# Substitutions in a minibinder against thiamine-phosphate synthase ThiN

Target, ThiN from *Methanothermobacter thermautotrophicus*: MMIMEIENVRRALEMISSAEDFGILIPEVRSNIVMARSNPCGPEDVVAVPGRITEFQGRAFACRDPEYGASSHMARFIIALNEHLPGRRSALNIKFDESIISICEDMGLVVSSYDRSREPDSVRDTEGGSIPWGVEEALRNSESPPDVIYHRGAWGKEPMIVLTGRDAVEVAELAIKILRKYKSLKGDTR

Starting minibinder, 66 residues: QTTAEQLLEEVQKDAKKAQAVANGEELEDGETEEDVLREVSDNLDAVAFFSRMAAEEIAKEKAEAQ

Modelled complex:
């Protein structure tokens, strides 16, 4: 059980690190990829990458093997999502770009979002409340379970796209498909 | 951007996060000071990894030039 989630993330990292130019998807705050156990209760139930996934010379790298408890922020995201969508156990954050949103829509993915500027004061004032609120808002904004959830940011909060899936290999495959289409658009502008 | 400039930028990102803790600045939702300091420590491992990769590339370029 524990070995299966770790190995799944390790395979996803191999795919990401082997994908030429994956670094163009890595946001300023870096990326992490997470894989939750079934029915996760806290970060200790979520595999992630210590030190995140970092861009170097156009490629994306993880400097350490994935392990349980290695993410706080992305773990809380997938736990909140999994509570509503039990089959959804993996997520990867990538940089926000309007072109990437358009690519996701053109691929037939269900895309949803939330607006952090509309976060109620009661939620903002509650420790740990913002992530569950954002996930719930994105689910309310979509008639179907979203594959991709994004936000445009707010004061002190950078915009972000989060890809979700059943496991980390599936999420990595999705990211690589997005990467190929994104590279094609950038090549056309030359 | 040179390798040295990229390594400097990564160190500066981690230093900014550590400074925010030291200054008592508002942390991200649900983060503790311990979470942030653990993250900085893990990120410094990533910088060490980059440094080794950069050193290997320089050595490779040197060998090819000879």
């Amino acid at each position: 059980m524990m070995i299966m989630e770790i190995e799944n993330v390790r395979r996803a990292l191999e795919m990401i690190s082997s994908a030429e130019d994956f670094g163009i998807l890595i946001p300023e705050v870096r990326s992490n990829i997470v894989m939750a156990r079934s029915n996760p209760c806290g970060p200790e139930d979520v595999v992630a990458v210590p030190g995140r996934i970092t861009e170097f010379q156009g490629r994306a790298f993880a400097c350490r093997d994935p392990e349980y408890g290695a993410s706080s922020h992305m773990a809380r995201f997938i736990i909140a999502l999994n509570e509503h969508l039990p089959g959804r156990r993996s997520a990867l954050n990538i940089k926000f770009d309007e072109s990437i949103i358009s690519i996701c829509e053109d691929m037939g993915l269900v895309v949803s979002s939330y607006d952090r500027s509309r976060e109620p004061d009661s939620v903002r004032d509650t420790e740990g409340g913002s992530i569950p609120w954002g996930v719930e808002e994105a689910l309310r904004n979509s008639e179907s379970p979203p594959d991709v959830i994004y936000h445009r940011g707010a004061w002190g909060k950078e915009p972000m796209i989060v890809l979700t899936g059943r496991d980390a290999v599936e999420v990595a495959e999705l990211a690589i498909k997005i990467l190929r289409k994104y590279k094609s658009l950038k090549g056309d502008t030359r | 951007q040179t390798t040295a400039e990229q390594l400097l930028e990564e160190v500066q990102k981690d230093a900014k996060k550590a400074q925010a803790v030291a200054n008592g600045e508002e942390l991200e939702d649900g983060e503790t000071e311990e979470d942030v300091l653990r993250e900085v420590s893990d990120n410094l491992d990533a910088v060490a990894f980059f440094s080794r990769m950069a050193a290997e590339e320089i050595a490779k370029e040197k060998a090819e030039a000879q």

The target site combines basic residues (Arg30, Arg52, Arg64, Arg76), a largely nonpolar patch (Thr54, Phe56, Phe61, Cys63) and exposed backbone from Gly128 to Ser130. The binder meets it with two helices and their connecting loop. All structures and effects on binding come from computation, with none measured experimentally. Each candidate is built from and compared with the best design so far, called the parent sequence.

## Candidate 1

The binder substitutions are Glu28 to Asp, Gly30 to Asp and Ala46 to Pro. The first two residues only graze the target, while Ala46 rests on target Cys63. The predicted consequence for complex formation is a large loss. No reliable pose emerges. Proline may disrupt the second helix, but its effect is not isolated.

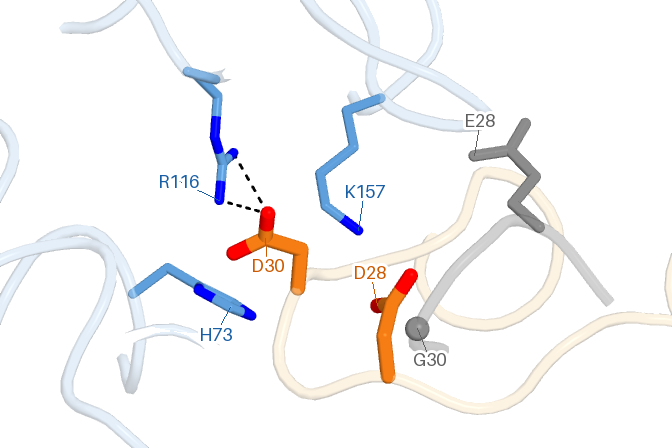
Gly30 to Asp and Glu28 to Asp, with old side chains gray, new ones orange, and target His73, Arg116 and Lys157 blue. Only one of the repeated predictions is pictured each time, with dashes for its possible hydrogen bonds; a bond that most other predictions lack is treated as absent in the text.

## Candidate 2

Binder Asn43, which hydrogen-bonds to and lies against target Arg30, changes to Asp. The complex is predicted to be much tighter than with the parent sequence, and the substitution is kept. Asp43 forms a salt bridge with Arg30, suggesting that a carboxylate suits this arginine better than a neutral amide of similar size.

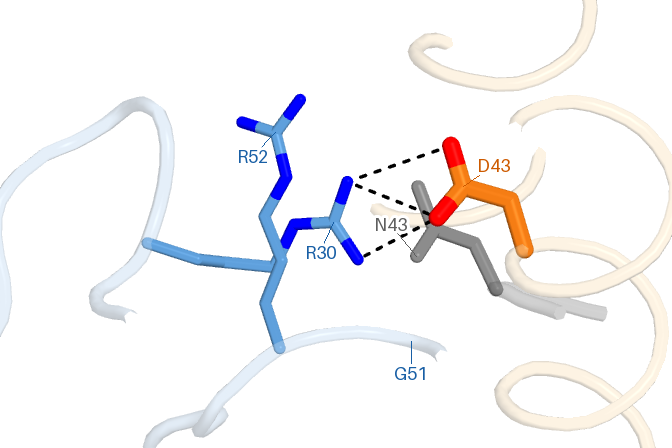
Asn43 to Asp, with target Arg30, Gly51 and Arg52.

## Candidate 3

Gly30 to Asp, Glu31 to Asp and Asp43 to Asn are combined. In the parent, the Gly30 backbone bonds to target Arg76, Glu31 makes marginal contact, and Asp43 pairs with target Arg30. The prediction is a large regression. The binder shifts, with Asp30 reaching target Arg76 and Asp31 target His73. Losing the Asp43 salt bridge plausibly outweighs these additions.

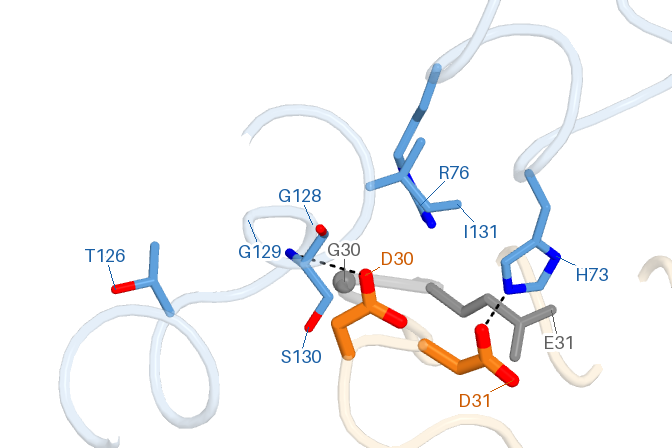
Gly30 to Asp and Glu31 to Asp, with target His73, Arg76 and Gly128.

## Candidate 4

Gly30 to Asp is made alone, where the binder's loop backbone bonds to target Arg76. The computed effect on complex formation is a loss. Asp30 gains salt bridges to target Arg116 and Lys157, but binder Asp29 now lies near target Glu119. In this version of the loop, repulsion may offset the new pairings.

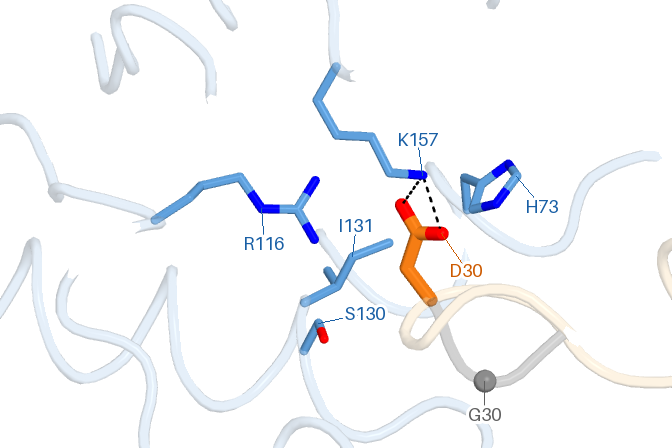
Gly30 to Asp, overlaid near target His73, Arg116 and Lys157.

## Candidate 5

Ala54 to Leu enlarges a second-helix residue that touches target Phe56. The modelled complex is looser than with the parent sequence. Leucine meets the same ring and finds no new partner, so the local contacts do not explain the decline.

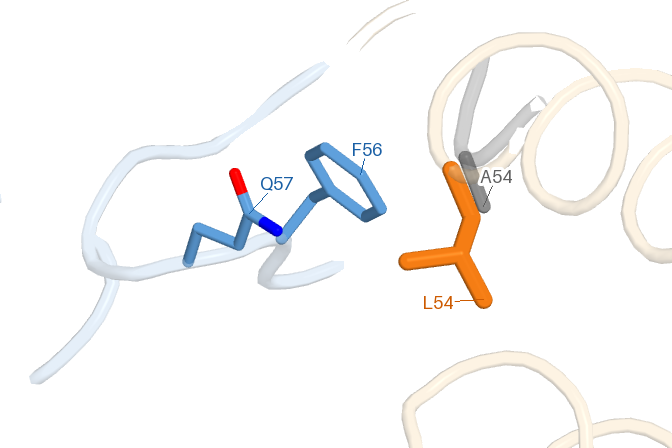
Ala54 to Leu, with target Phe56 and Gln57.

## Candidate 6

Met53 to Ile alters a second-helix residue lying against target Phe56 and Phe61. A large regression from the parent is predicted. Ile53 retains only Phe56, and the binder moves. The shorter, branched side chain probably cannot span both rings as flexible methionine does.

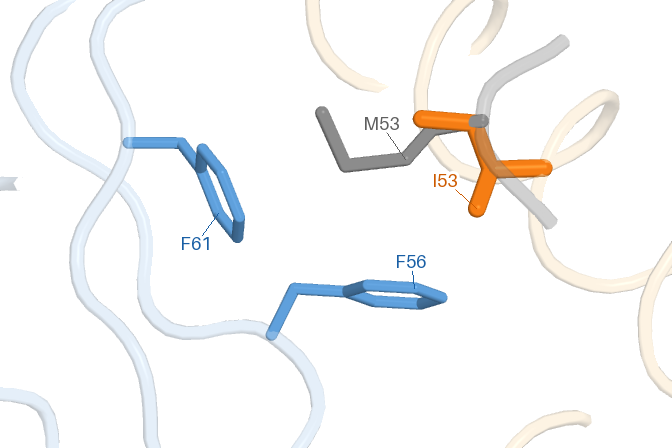
Met53 to Ile, with target Phe56 and Phe61.

## Candidate 7

Phe49 to Ile replaces a binder ring resting on target Cys63. The expected consequence is a loss in binding. Ile49 touches target Cys63 and Arg64 in a shifted pose. A flat ring may fit this surface better than a branched chain.

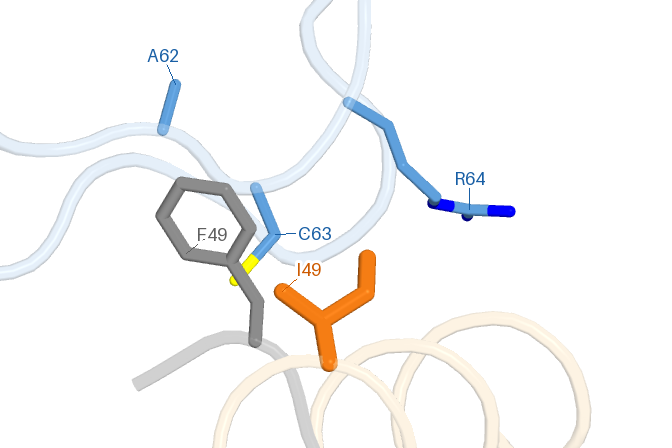
Phe49 to Ile, with target Ala62, Cys63 and Arg64.

## Candidate 8

The second helix receives Asp35 to Gln, Arg38 to Ser and Ala46 to Ile. Asp35 touches target Ser72 and pairs with Arg76; the other two make only glancing contact. The complex is predicted to be much looser, and the binder cannot be placed with confidence. Lost charge at position 35 or added bulk at 46 could contribute, as could the missing arginine.

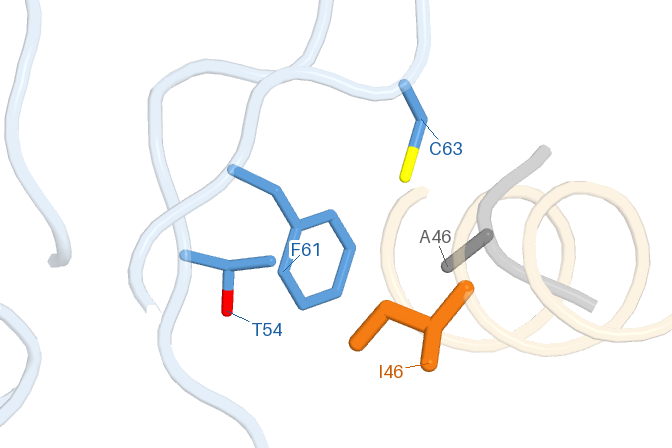
Ala46 to Ile, overlaid near target Thr54, Phe61 and Cys63.

## Candidate 9

Arg38 to His changes a binder residue that only brushes target Gly69. The computed result is a large regression. His38 has no persistent partner, and the loss of so faint a contact does not explain the size of the effect.

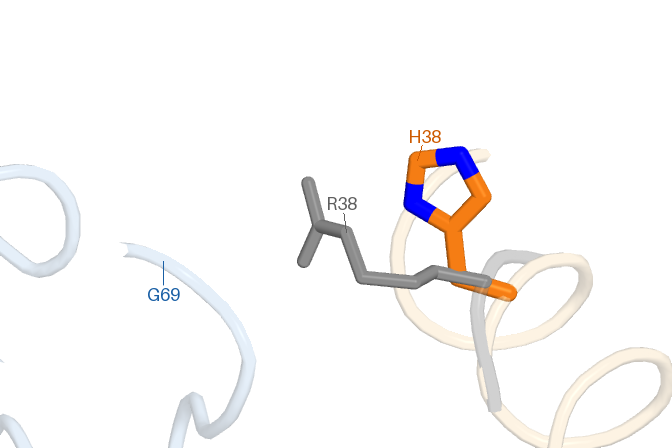
Arg38 to His, with target Gly69.

## Candidate 10

Glu10 to Pro, Gly30 to Thr and Asp35 to Thr are combined. Glu10 grazes target Arg30, while Gly30 and Asp35 both engage target Arg76. A large loss in complex formation is predicted. In a shifted pose, Pro10 meets target Arg30 and Thr30 meets target Pro43 and Arg76, but Thr35 holds no stable contact. A distorted first helix and the missing salt bridge are both plausible causes.

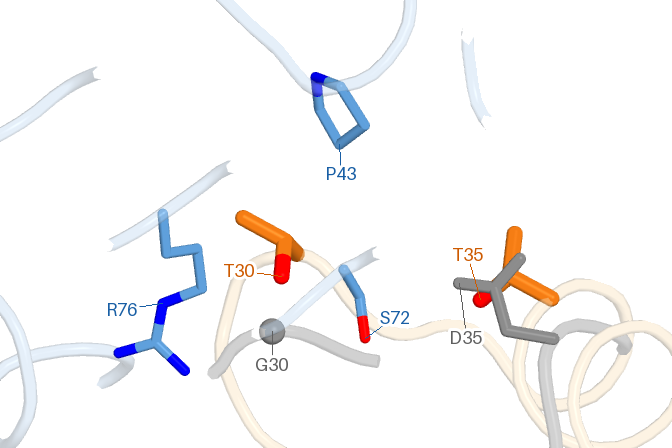
Gly30 to Thr and Asp35 to Thr, overlaid near target Pro43, Ser72 and Arg76.

## Candidate 11

The substitutions are Glu10 to Arg, Gly30 to Asp and Glu31 to Asp. Both glutamates scarcely reach the target, and the Gly30 backbone bonds to target Arg76. The modelled complex is much tighter, and this candidate becomes the parent sequence.

The binder repositions, with Arg10 pairing with target Glu158. Asp30 hydrogen-bonds along target Gly128 to Ser130, and Asp31 engages target His73 and Lys157. Short carboxylates suit such backbone amides and basic groups. Because Asp30 alone is unfavorable, the benefit appears to depend on the combination.

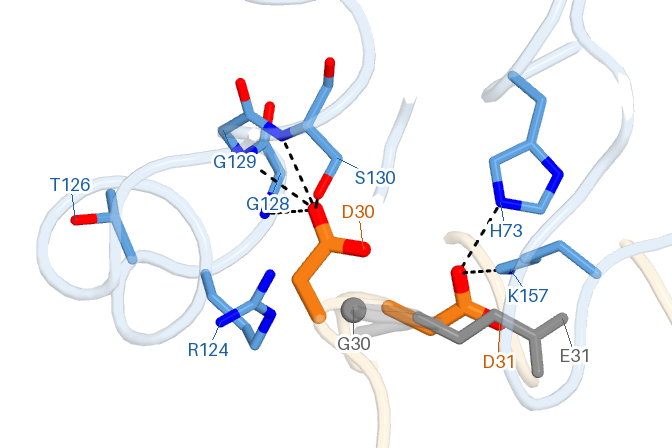
Gly30 to Asp and Glu31 to Asp, overlaid near target His73, Gly128, Ser130 and Lys157.

## Candidate 12

Asp43 to Asn neutralizes the binder residue paired with target Arg30. The prediction is a large regression from the parent. No dependable pose remains. This single substitution mirrors candidate 2 and supports the inference that position 43 needs its charge.

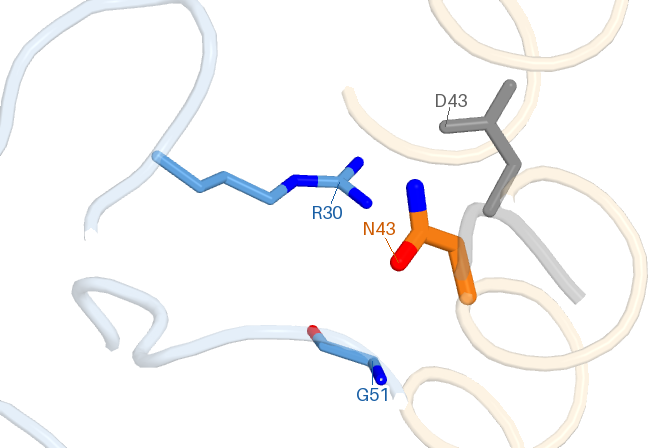
Asp43 to Asn, with target Arg30 and Gly51.

## Candidate 13

Gln6 to Val, Asp35 to His and Arg38 to Tyr come together. Gln6 bonds to target Glu28, Asp35 to target Ser72 and Arg76, and Arg38 to the backbone of target Gly69. The computed consequence is a large loss in binding. Placement of the binder becomes uncertain, perhaps because several polar anchors are replaced at once.

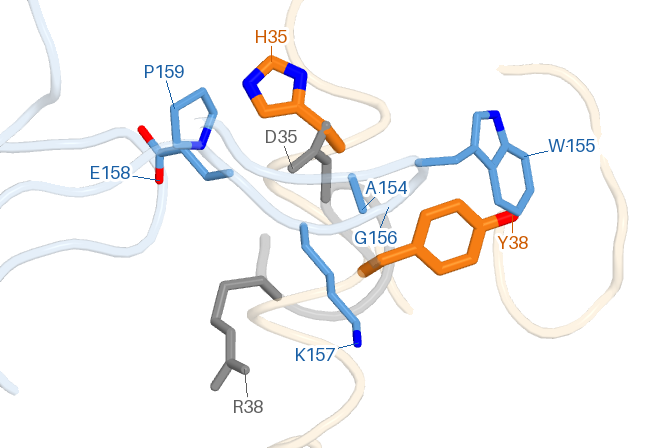
Asp35 to His and Arg38 to Tyr, overlaid with target Trp155, Lys157 and Glu158.

## Candidate 14

Thr3 to Ile changes a first-helix residue that hydrogen-bonds to target Glu55. The complex is expected to be looser than with the parent. Ile3 still touches Glu55, but a hydrocarbon is probably a poorer neighbor for that carboxylate than a hydroxyl.

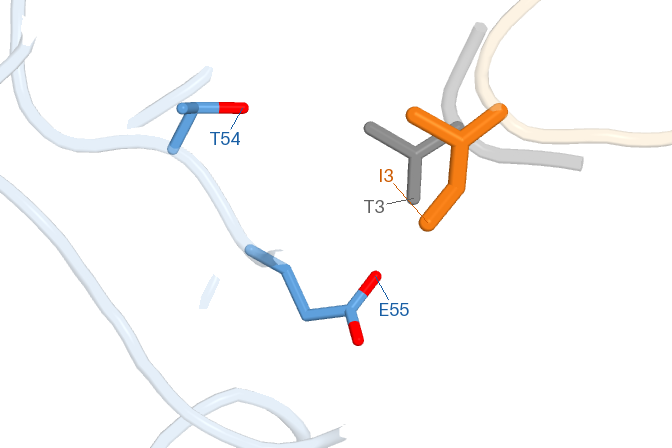
Thr3 to Ile, with target Thr54 and Glu55.

## Candidate 15

The binder receives Glu34 to Tyr, Arg38 to Ser and Phe50 to Val. Glu34 is peripheral, Arg38 contacts target Gly69 and Ala70, and Phe50 covers target Thr54 and Phe56. A large regression is predicted, with no trustworthy pose. Shortening residues 38 and 50 may remove useful packing, although the substitutions cannot be separated.

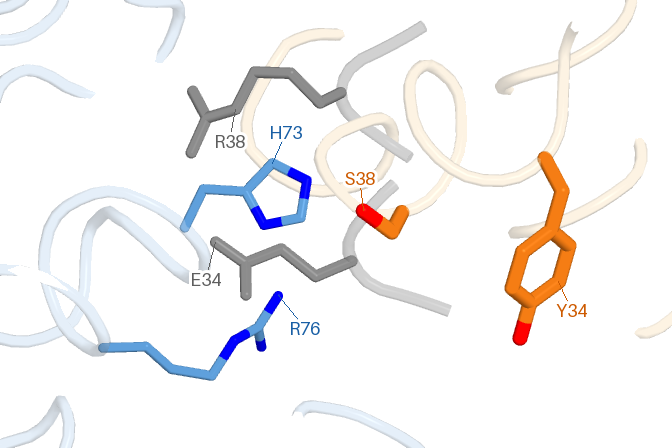
Arg38 to Ser and Glu34 to Tyr, overlaid near target His73 and Arg76.

## Candidate 16

Asp14 to Tyr replaces a first-helix residue with no lasting target contact. The predicted effect on complex formation is a gain, and the substitution is carried forward. Tyr14 lies against target Arg30, whose flat, charged end plausibly suits an aromatic neighbor. Binder Thr3, Gln6 and Leu7 also settle onto target Phe56, while Thr3 gives up its bond to target Glu55.

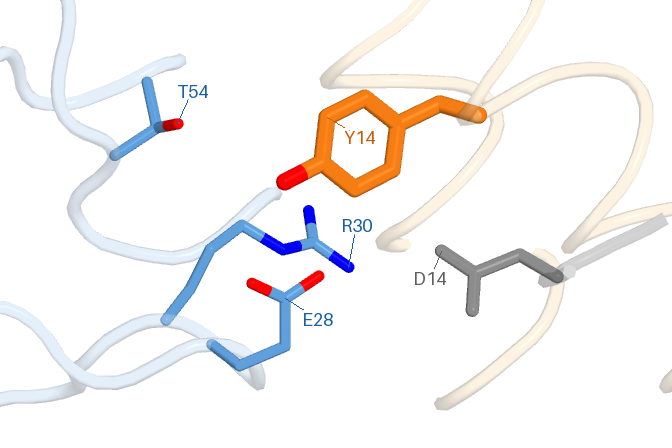
Asp14 to Tyr, with target Glu28, Arg30 and Thr54.

## Candidate 17

Arg10 to Lys alters a binder residue that now pairs with target Glu55, bonds to its backbone and touches target Phe56. The modelled complex is about as tight as with the parent sequence, which is retained. Lysine reproduces these contacts, suggesting that either long, positive side chain serves.

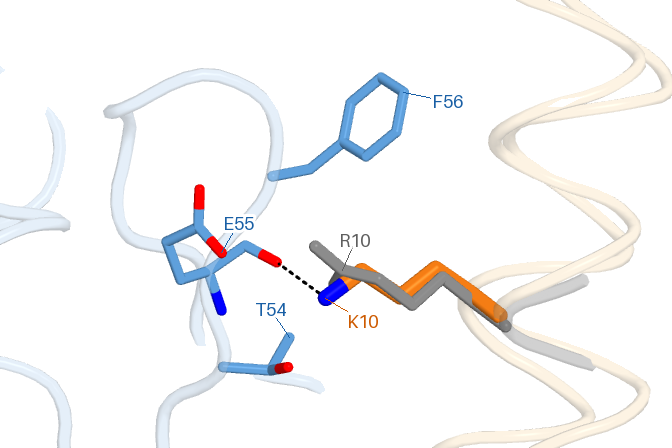
Arg10 to Lys, with target Thr54, Glu55 and Phe56.

## Final design and target preferences

The best design is candidate 16: QTTAEQLLERVQKYAKKAQAVANGEELEDDDTEEDVLREVSDDLDAVAFFSRMAAEEIAKEKAEAQ

It carries Glu10 to Arg, Asp14 to Tyr, Gly30 to Asp, Glu31 to Asp and Asn43 to Asp, and is predicted to bind far better than the starting sequence.

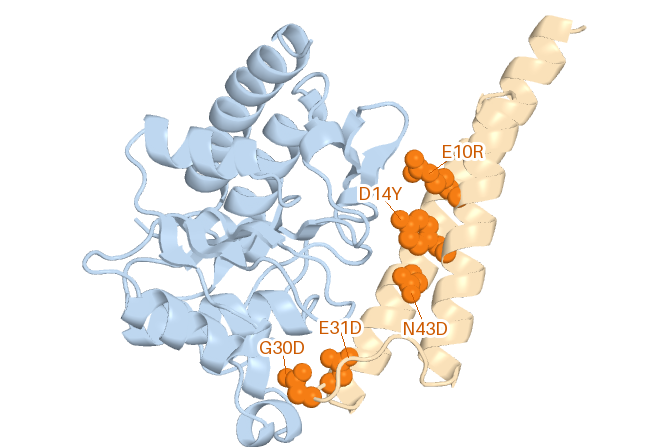
The final complex, with the target pale blue, the binder pale orange and the substituted side chains as orange spheres.

The predictions favor acidic residues along the second helix, facing the target's arginines. The clearest case is binder Asp43 against target Arg30, with aromatic Tyr14 from the first helix on the same arginine. Binder Asp35 pairs with target Arg76, Glu39 and Asp42 with target Arg52, and Asp45 with target Arg64. Loop aspartates at 30 and 31 are favored in combination with Asp43 and a long, basic residue at 10.

At the nonpolar patch, the favored binder keeps aromatic rings at 49 and 50, with Thr3, Gln6 and Leu7 against target Phe56. Single substitutions in an earlier parent also support arginine at 38, flexible methionine at 53 and small alanine at 54. The predictions argue against neutralizing Asp43, placing isoleucine at 3, 49 or 53, and using histidine at 38 or leucine at 54. Helical prolines and replacements of Asp35 also look unfavorable, although they appear only alongside other substitutions.